# Designing a nanobody against a strand and loop surface of a Helicobacter protein

The surface this nanobody covers combines an exposed strand with neighbouring loops, where nonpolar methionines and prolines lie beside acidic glutamates. It belongs to a Helicobacter protein annotated only as "putative", and the sequence shown may be one domain of it.

Target sequence: MKRFAFLFLAGALALSLNAYELKFKASGTDVSLKSSNKFVNGNNKFSITPTIHGKAIKGAQVKVKFFMPEMPGMPAMHESAKLTEKDGVYSGSVNLPMNGTWQIKVEIKTTDGHVFKGKSSVDI

Starting nanobody: QLQLVESGGGLVQAGGSLRLSCTASGSIYDSGWFRQGPGKEREFVAYISGENGKLYYADSVKGRFTISRDNAKNTLYLQMNSLKSEDTAVYYCAATSEENSDSFVWGKGTRVTVSS

Predicted structure:
């Protein structure tokens, strides 16, 4: 194994994406939330890929809400993302105007009327 | 879609006062002021809850700034008194509508410069 190829592979994996990923459950579904960068105070682009038994859920209504609960001296804040689907990947953006822990609430309504709900969080 | 236009920014001496206005194109539900100083991240300044009318202020502005709202004019105000150089920032209005209370709309901002 050549030293150059080994270094390239390790370097590419360590630096290639600096990608951010959250994995969590939404009822009986698996949700993967991805972004090219960590979430920040400001505008954030991201995608959601919901799956059941490893198969992407297509054609669903996917709602994503970011929520920061009220704290002493700080109002409750919420921001909803508008998502556009491409082949089971639901992409959009959200503007998070404050530092802190934002709860992420996901609701997936399938074409047959089933509703799946899940929660996660992100610190910014 | 709700649109917000800030006005009232300008240059003011430290210790002075300034009143910011934010006119919305329709009825507003949640509303507040945020600011971004030179080289800083955007930070919370003042806020009015649409749910119960409760007022919130950042510690750095308590006692100096007053948020208010005229619902008949769809206008949000920020009265800024006893201004300090650290209040220098672009001030942004943010609001939701009753029809879309889950998503904030943001103004383009109005610049406030406090000279020493």
């Amino acid at each position: 194994m050549k030293r150059f190829a080994f270094l390239f592979l390790a370097g590419a994996l360590a630096l290639s994406l600096n990608a951010y990923e959250l994995k969590f459950k939404a009822s009986g579904t698996d949700v993967s939330l991805k972004s090219s960068n960590k979430f920040v105070n400001g505008n954030n682009k991201f995608s959601i890929t919901p799956t059941i038994h490893g198969k992407a859920i297509k054609g669903a209504q996917v709602k994503v809400k970011f929520f920061m609960p009220e704290m002493p001296g700080m109002p409750a804040m919420h921001e909803s993302a508008k998502l556009t689907e491409k082949d089971g990947v639901y992409s959009g953006s959200v503007n998070l105007p404050m530092n802190g822990t934002w709860q992420i609430k996901v609701e997936i309504k399938t074409t047959d009327g089933h509703v799946f709900k899940g929660k996660s969080s992100v610190d910014i | 879609q709700l649109q917000l236009v800030e006005s009232g920014g300008g240059l003011v001496q430290a210790g002075g006062s300034l009143r910011l206005s934010c006119t919305a194109s329709g009825s507003i539900y949640d509303s507040g002021w945020f600011r971004q100083g030179p080289g800083k991240e955007r930070e919370f300044v003042a806020y009015i809850s649409g749910e119960n009318g409760k007022l919130y202020y950042a510690d750095s502005v308590k006692g100096r700034f007053t948020i208010s709202r005229d619902n008949a004019k769809n206008t949000l105000y920020l009265q800024m008194n006893s201004l300090k150089s650290e209040d220098t920032a672009v001030y942004y209005c943010a609001a939701t509508s009753e029809e879309n209370s889950d998503s904030f709309v943001w103004g383009k901002g109005t610049r406030v410069t406090v000279s020493s």

Residues are numbered sequentially along each chain, not by an antibody convention. All structures and binding effects here are computed rather than measured, so they may be mistaken.

In the starting model, the binder's Phe44, Tyr47, Lys54 and Tyr56 meet the target loop running from Glu70 to Pro75. Its Phe34, Phe104 and Trp106 together cover target Met77 and Pro97, while its Asp102 pairs with the backbone of target Ser80. Binder Glu41 and Arg42 reach the area around target Asn41 and Asn99. This design is the first running best.

## Lys54Val

Problem: What happens when Lys54Val puts a short, nonpolar side chain in the binder's second variable loop, CDR2?

Solution: Predicted binding is reduced. Lys54 forms a salt bridge with target Glu70, which valine cannot do. Losing that charge pair is a plausible cause, though the candidate has no reliable modelled placement to inspect.

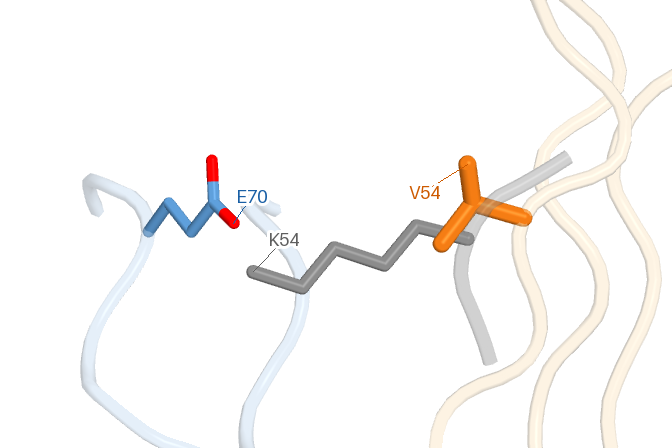
Lys54Val is shown near target Glu70, with the old side chain gray, the new one orange and the target residue blue. Dashes in these pictures mark polar contacts in a single prediction; a bond that most other predictions lack is treated as absent in the text.

## Asp30Thr

Problem: How does Asp30Thr, which removes a negative charge from the binder's CDR1, compare with the running best?

Solution: It ranks worse. Asp30 has no consistent contact with the target, and the threonine candidate cannot be placed with confidence, so the contacts do not explain the result.

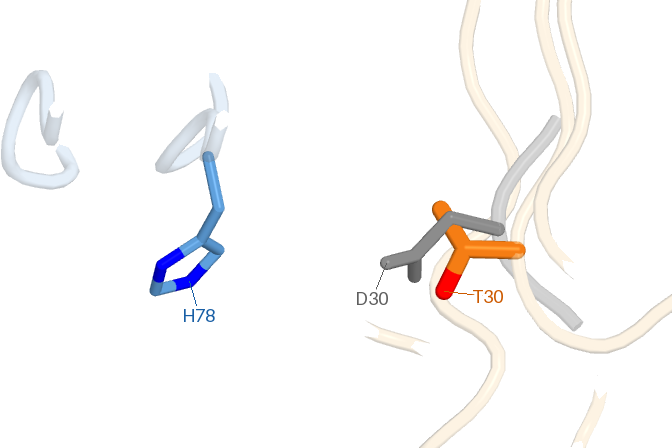
Asp30Thr is shown with target His78.

## Thr96Tyr

Problem: What does Thr96Tyr do by adding an aromatic ring near the start of the binder's CDR3?

Solution: It brings a large predicted gain and becomes the running best. Threonine makes no lasting contact, whereas tyrosine lies against target His78 and hydrogen bonds to its backbone. The longer side chain seems to span a gap to the strand. Other contacts shift too: binder Ser103 gains a hydrogen bond to target Glu79, while binder Asp102 loses its salt bridge to target Lys65.

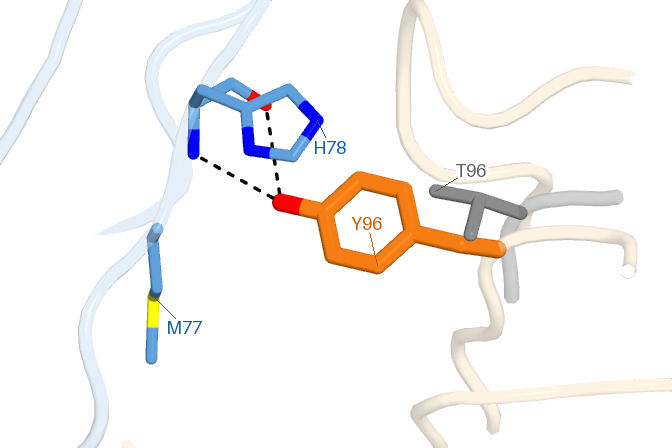
Thr96Tyr is shown with target Met77 and His78.

## Phe104Leu

Problem: With Tyr96 in place, how does Phe104Leu, an aromatic to aliphatic replacement in CDR3, fare?

Solution: Predicted binding is improved, and the running best now carries Thr96Tyr+Phe104Leu. Phenylalanine rests against target Met77, Glu79 and Pro97. Leucine keeps the two nonpolar partners and the backbone hydrogen bond to Glu79, but no longer presses against that glutamate. Nearby, binder Tyr47 gains contact with target Met77, and binder Phe34 leaves target Pro97. A branched aliphatic group may simply fit this patch better than a flat ring.

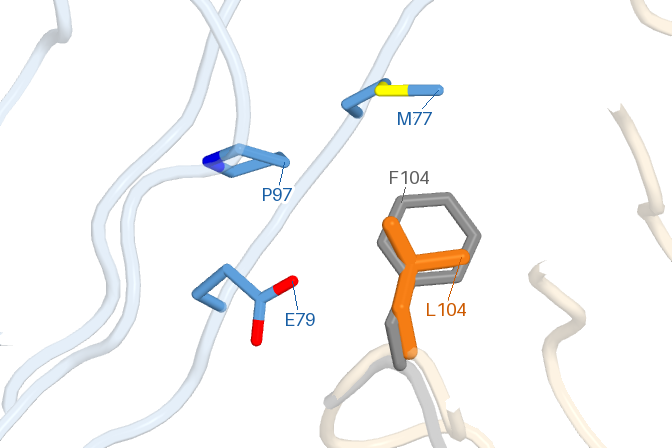
Phe104Leu is shown with target Met77, Glu79 and Pro97.

## Tyr56Asn

Problem: What follows when Tyr56Asn puts a small amide at the edge of the binder's CDR2?

Solution: The candidate scores far below the running best. Tyr56 hydrogen bonds to target Glu70 and lies across Glu70, Gly73, Met74 and Pro75. Asparagine only grazes these residues, probably because it lacks the reach and breadth to cover the loop.

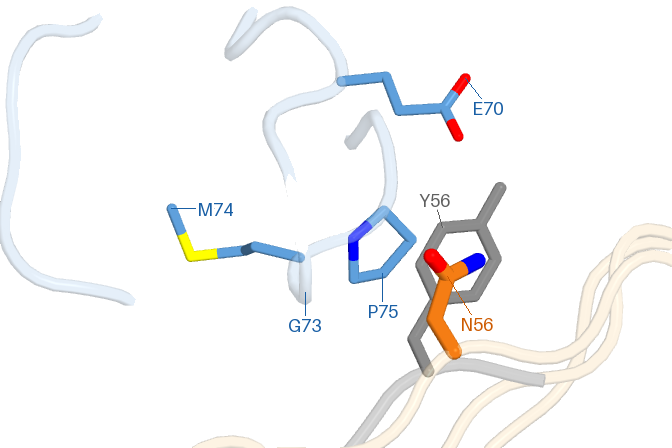
Tyr56Asn is shown with target Glu70, Gly73, Met74 and Pro75.

## Tyr56Arg

Problem: How does Tyr56Arg fare with a long, positively charged side chain at the same position?

Solution: The predicted loss is large. Arginine could in principle pair with target Glu70, but the model finds no dependable arrangement for this complex. Opposite charge appears insufficient to replace the ring's contact with the loop.

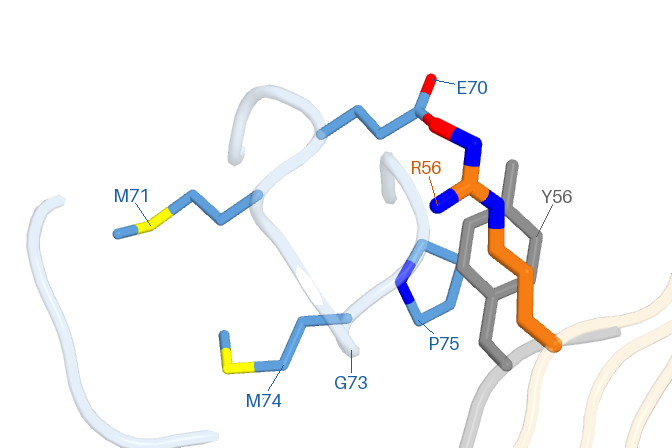
Tyr56Arg is shown with target Glu70, Met71, Gly73, Met74 and Pro75.

## Ser103Glu

Problem: What is the effect of Ser103Glu, which adds an acid to the binder's CDR3?

Solution: It is expected to hurt badly. Ser103 hydrogen bonds to target Glu79 and to the backbone of target Ser80. Glutamate loses both bonds and brings its negative charge close to Glu79, making repulsion a likely cause.

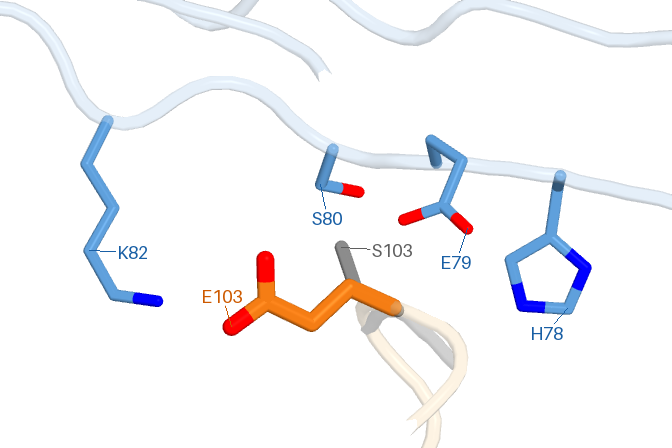
Ser103Glu is shown with target His78, Glu79, Ser80 and Lys82.

## Tyr96Thr

Problem: Now that the binder has Leu104, what happens when Tyr96Thr restores the original threonine?

Solution: The candidate ranks worse, so Tyr96 stays. Threonine gives up both the contact with target His78 and the hydrogen bond to its backbone. Binder Ser103 also loses its bond to target Glu79, which suggests that tyrosine helps position the rest of CDR3.

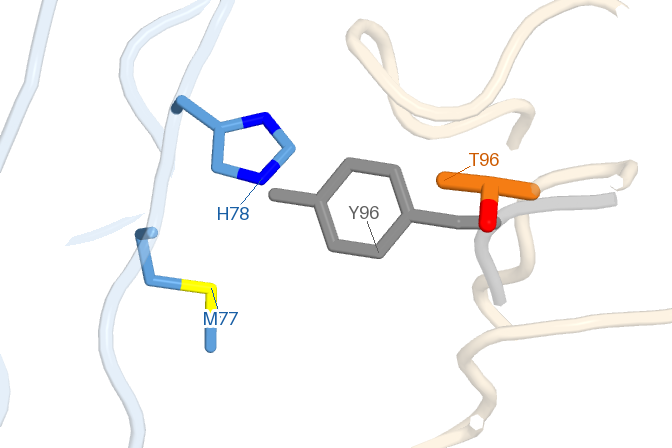
Tyr96Thr is shown with target Met77 and His78.

## Ser101Glu

Problem: How does Ser101Glu, an acid elsewhere in CDR3, compare with the running best?

Solution: Predicted binding is essentially unchanged, and Ser101 is retained. Either residue hydrogen bonds to target His78 through its own backbone, which probably explains why the side chain matters little.

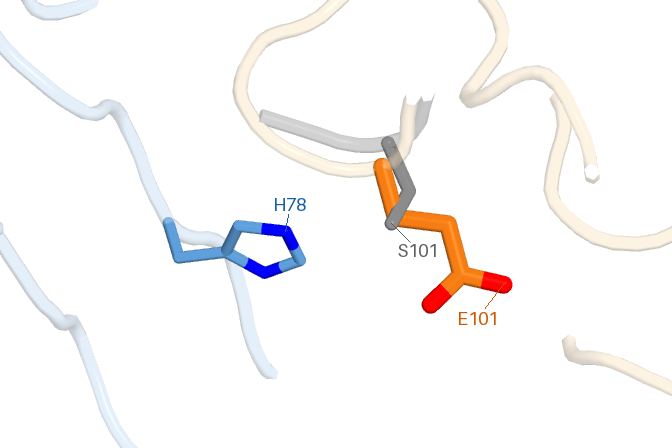
Ser101Glu is shown with target His78.

## Asp102Glu

Problem: What does Asp102Glu do by lengthening a CDR3 acid by one carbon?

Solution: It ranks about the same and is not carried forward. Both acids make the same backbone hydrogen bonds with target Ser80. Glutamate trades close packing against that serine for another hydrogen bond to it, with no evident net benefit.

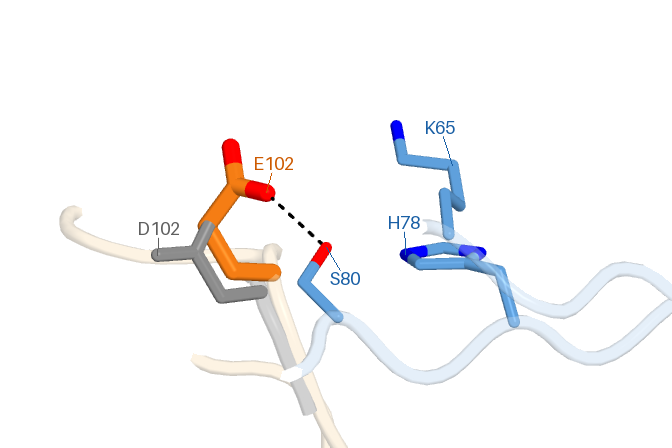
Asp102Glu is shown with target Lys65, His78 and Ser80.

## Tyr56Trp

Problem: What happens when Tyr56Trp enlarges the ring at the edge of CDR2?

Solution: The candidate scores about level with the running best, which keeps Tyr56. Like tyrosine, tryptophan hydrogen bonds to target Glu70 and covers Glu70, Gly73, Met74 and Pro75. Both offer a broad aromatic face and a hydrogen bond donor, a combination that seems to suit this loop.

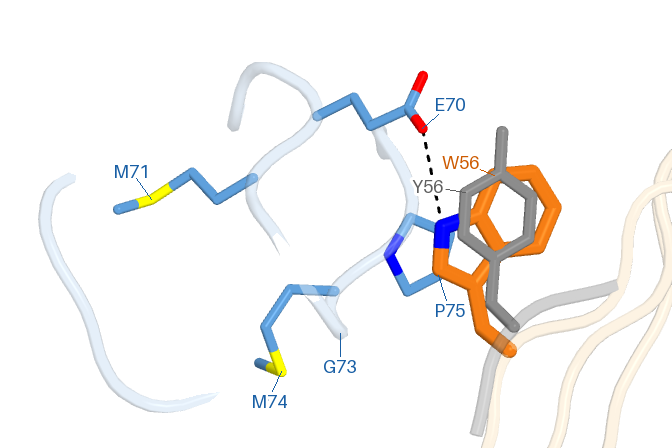
Tyr56Trp is shown with target Glu70, Met71, Gly73, Met74 and Pro75.

## Tyr56Gln

Problem: Where does Tyr56Gln rank, with an amide that reaches farther than asparagine's?

Solution: It ranks far worse than the running best. Glutamine preserves the hydrogen bond to target Glu70 and still touches Glu70 and Pro75, but loses Gly73 and Met74. Binder Leu104 also loses contacts with target Glu79 and Pro97. The hydrogen bond apparently cannot stand in for full coverage of the loop.

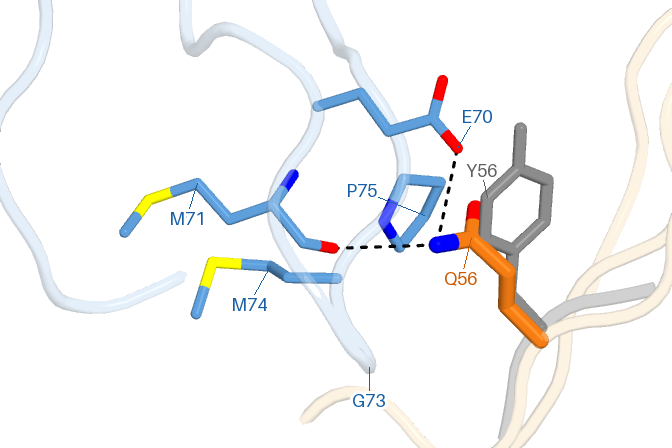
Tyr56Gln is shown with target Glu70, Met71, Gly73, Met74 and Pro75.

## Tyr56Ala

Problem: What follows when Tyr56Ala trims this binder side chain to a methyl group?

Solution: Predicted binding is greatly reduced. Of tyrosine's contacts along the target loop, only a faint brush with Pro75 remains, and the bond to Glu70 is gone. This supports the view that the side chain carries a substantial part of the interface.

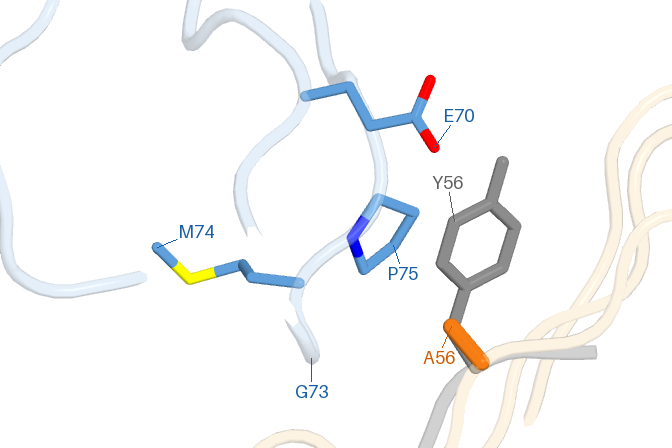
Tyr56Ala is shown with target Glu70, Gly73, Met74 and Pro75.

## Tyr56Val

Problem: How does Tyr56Val fare with a branched, nonpolar group at this position?

Solution: It produces a large predicted loss. Valine touches target Gly73 and Met74, the residues glutamine misses, but gives up Glu70 and Pro75. Together, the two candidates suggest that covering either part of the loop alone is not enough.

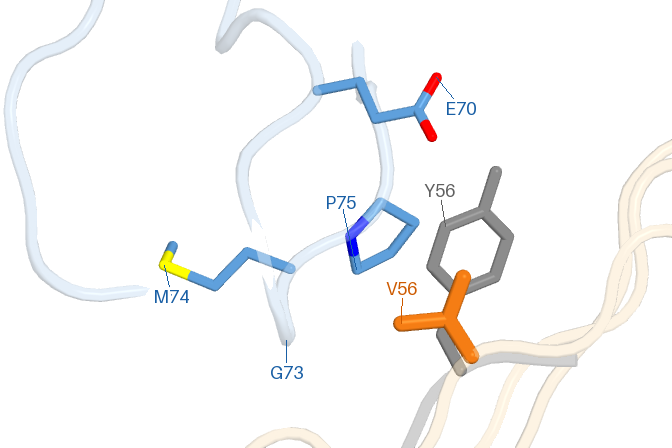
Tyr56Val is shown with target Glu70, Gly73, Met74 and Pro75.

## Ser103Gln

Problem: What is the effect of Ser103Gln, which puts a longer, neutral side chain in CDR3?

Solution: It is expected to make little difference, so Ser103 stays. Glutamine keeps the hydrogen bond to the backbone of target Ser80 and drops the one to Glu79, which therefore looks dispensable. Because glutamine is about the size of glutamate, the comparison points to charge as the trouble with Ser103Glu.

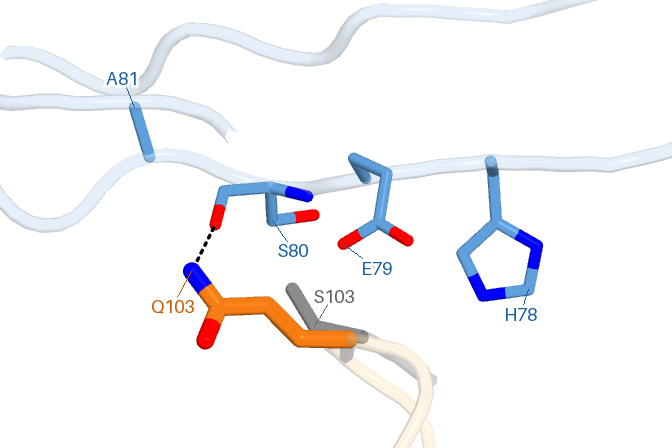
Ser103Gln is shown with target His78, Glu79, Ser80 and Ala81.

## Leu104Ile

Problem: What happens when Leu104Ile moves the branch point of this CDR3 side chain?

Solution: The ranking hardly moves, and Leu104 is kept. Isoleucine preserves the contacts with target Met77 and Pro97 and the backbone hydrogen bond to Glu79. It also leans against Glu79, as phenylalanine does, so that contact alone is unlikely to explain phenylalanine's lower rank.

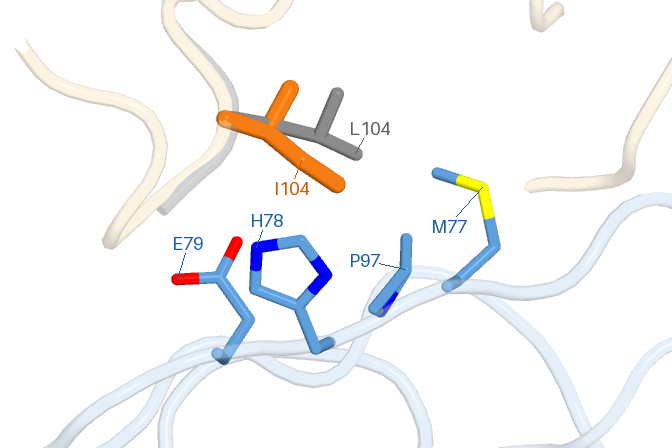
Leu104Ile is shown with target Met77, His78, Glu79 and Pro97.

## Leu104Asn

Problem: How does Leu104Asn, a polar replacement of similar size, compare?

Solution: It scores below the running best. Asparagine hydrogen bonds to target Glu79 and pairs backbone to backbone with His78, but abandons Met77 and Pro97. Binder Tyr96 and Ser101 also lose their bonds to target His78. The new polar contacts seem not to repay the lost nonpolar ones and the rearrangement around them.

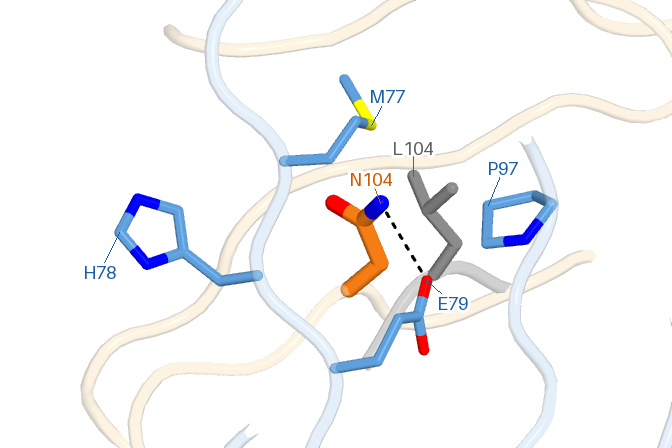
Leu104Asn is shown with target Met77, His78, Glu79 and Pro97.

## Leu104Arg

Problem: What does Leu104Arg do by bringing a positive charge to the same position?

Solution: Predicted binding is sharply reduced. Arginine forms a salt bridge with target Glu79 but loses leucine's contacts with Met77 and Pro97, and binder Asp102 loses its backbone pairing with target Ser80. As with asparagine, the likely lesson is that covering the nonpolar patch matters more than engaging the nearby acid.

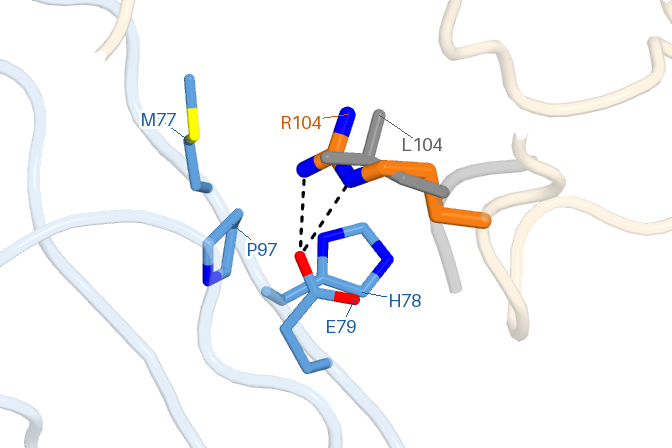
Leu104Arg is shown with target Met77, His78, Glu79 and Pro97.

## Asp102His

Problem: Where does Asp102His rank, with an imidazole ring in place of a CDR3 acid?

Solution: There is no clear predicted gain or loss, and Asp102 remains. Histidine gives up aspartate's contacts with target Ser80 and instead makes a backbone hydrogen bond to target His78, while binder Phe34 regains target Pro97. Either these changes offset each other or the Ser80 contacts contribute little.

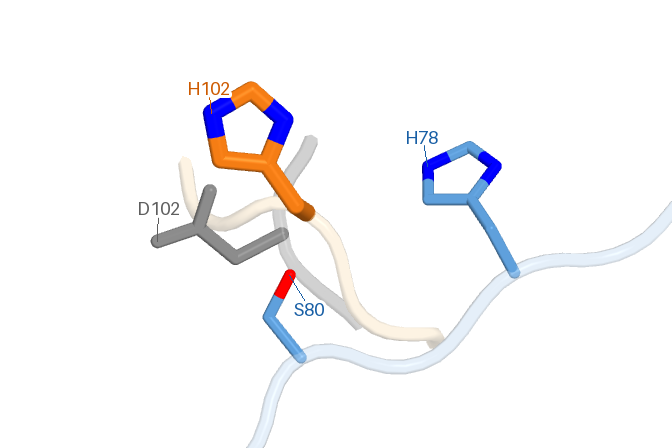
Asp102His is shown with target His78 and Ser80.

## The resulting design and the target's preferences

The overall best design is Thr96Tyr+Phe104Leu. It ranks far better than the starting nanobody, and its interface is predicted with confidence.

Final sequence: QLQLVESGGGLVQAGGSLRLSCTASGSIYDSGWFRQGPGKEREFVAYISGENGKLYYADSVKGRFTISRDNAKNTLYLQMNSLKSEDTAVYYCAAYSEENSDSLVWGKGTRVTVSS

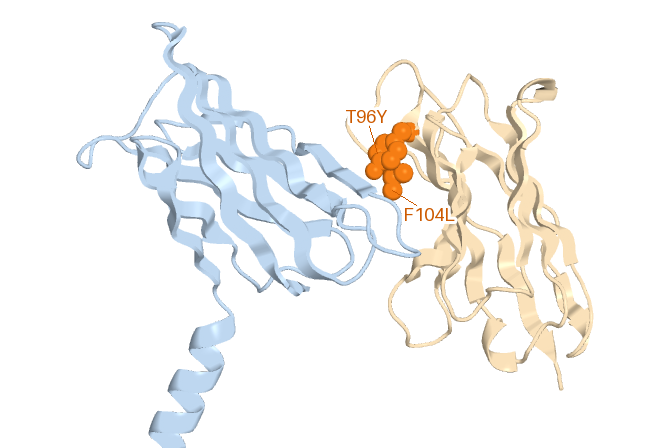
The whole complex is shown with the target pale blue, the binder pale orange, and the binder's changed side chains, Tyr96 and Leu104, as orange spheres.

The predictions favor a binder anchored at positions 56, 96 and 104. Position 56 calls for an aromatic hydrogen bond donor, tyrosine or tryptophan, that spans the target loop from Glu70 to Pro75. At 96, tyrosine is preferred to threonine and reaches target His78 and its backbone. At 104, leucine or isoleucine suits the patch formed by target Met77 and Pro97. The predictions also favor keeping binder Lys54 opposite target Glu70 and, for reasons the contacts leave open, binder Asp30.

Binder positions 101 and 102 tolerate the replacements tried, and 103 accepts neutral serine or glutamine. The predictions argue against an acid at 103 beside target Glu79, a nonaromatic residue at 56, and a polar or charged residue at 104. On this modelled surface, a hydrogen bond or salt bridge does not make up for leaving the target's methionines and prolines uncovered.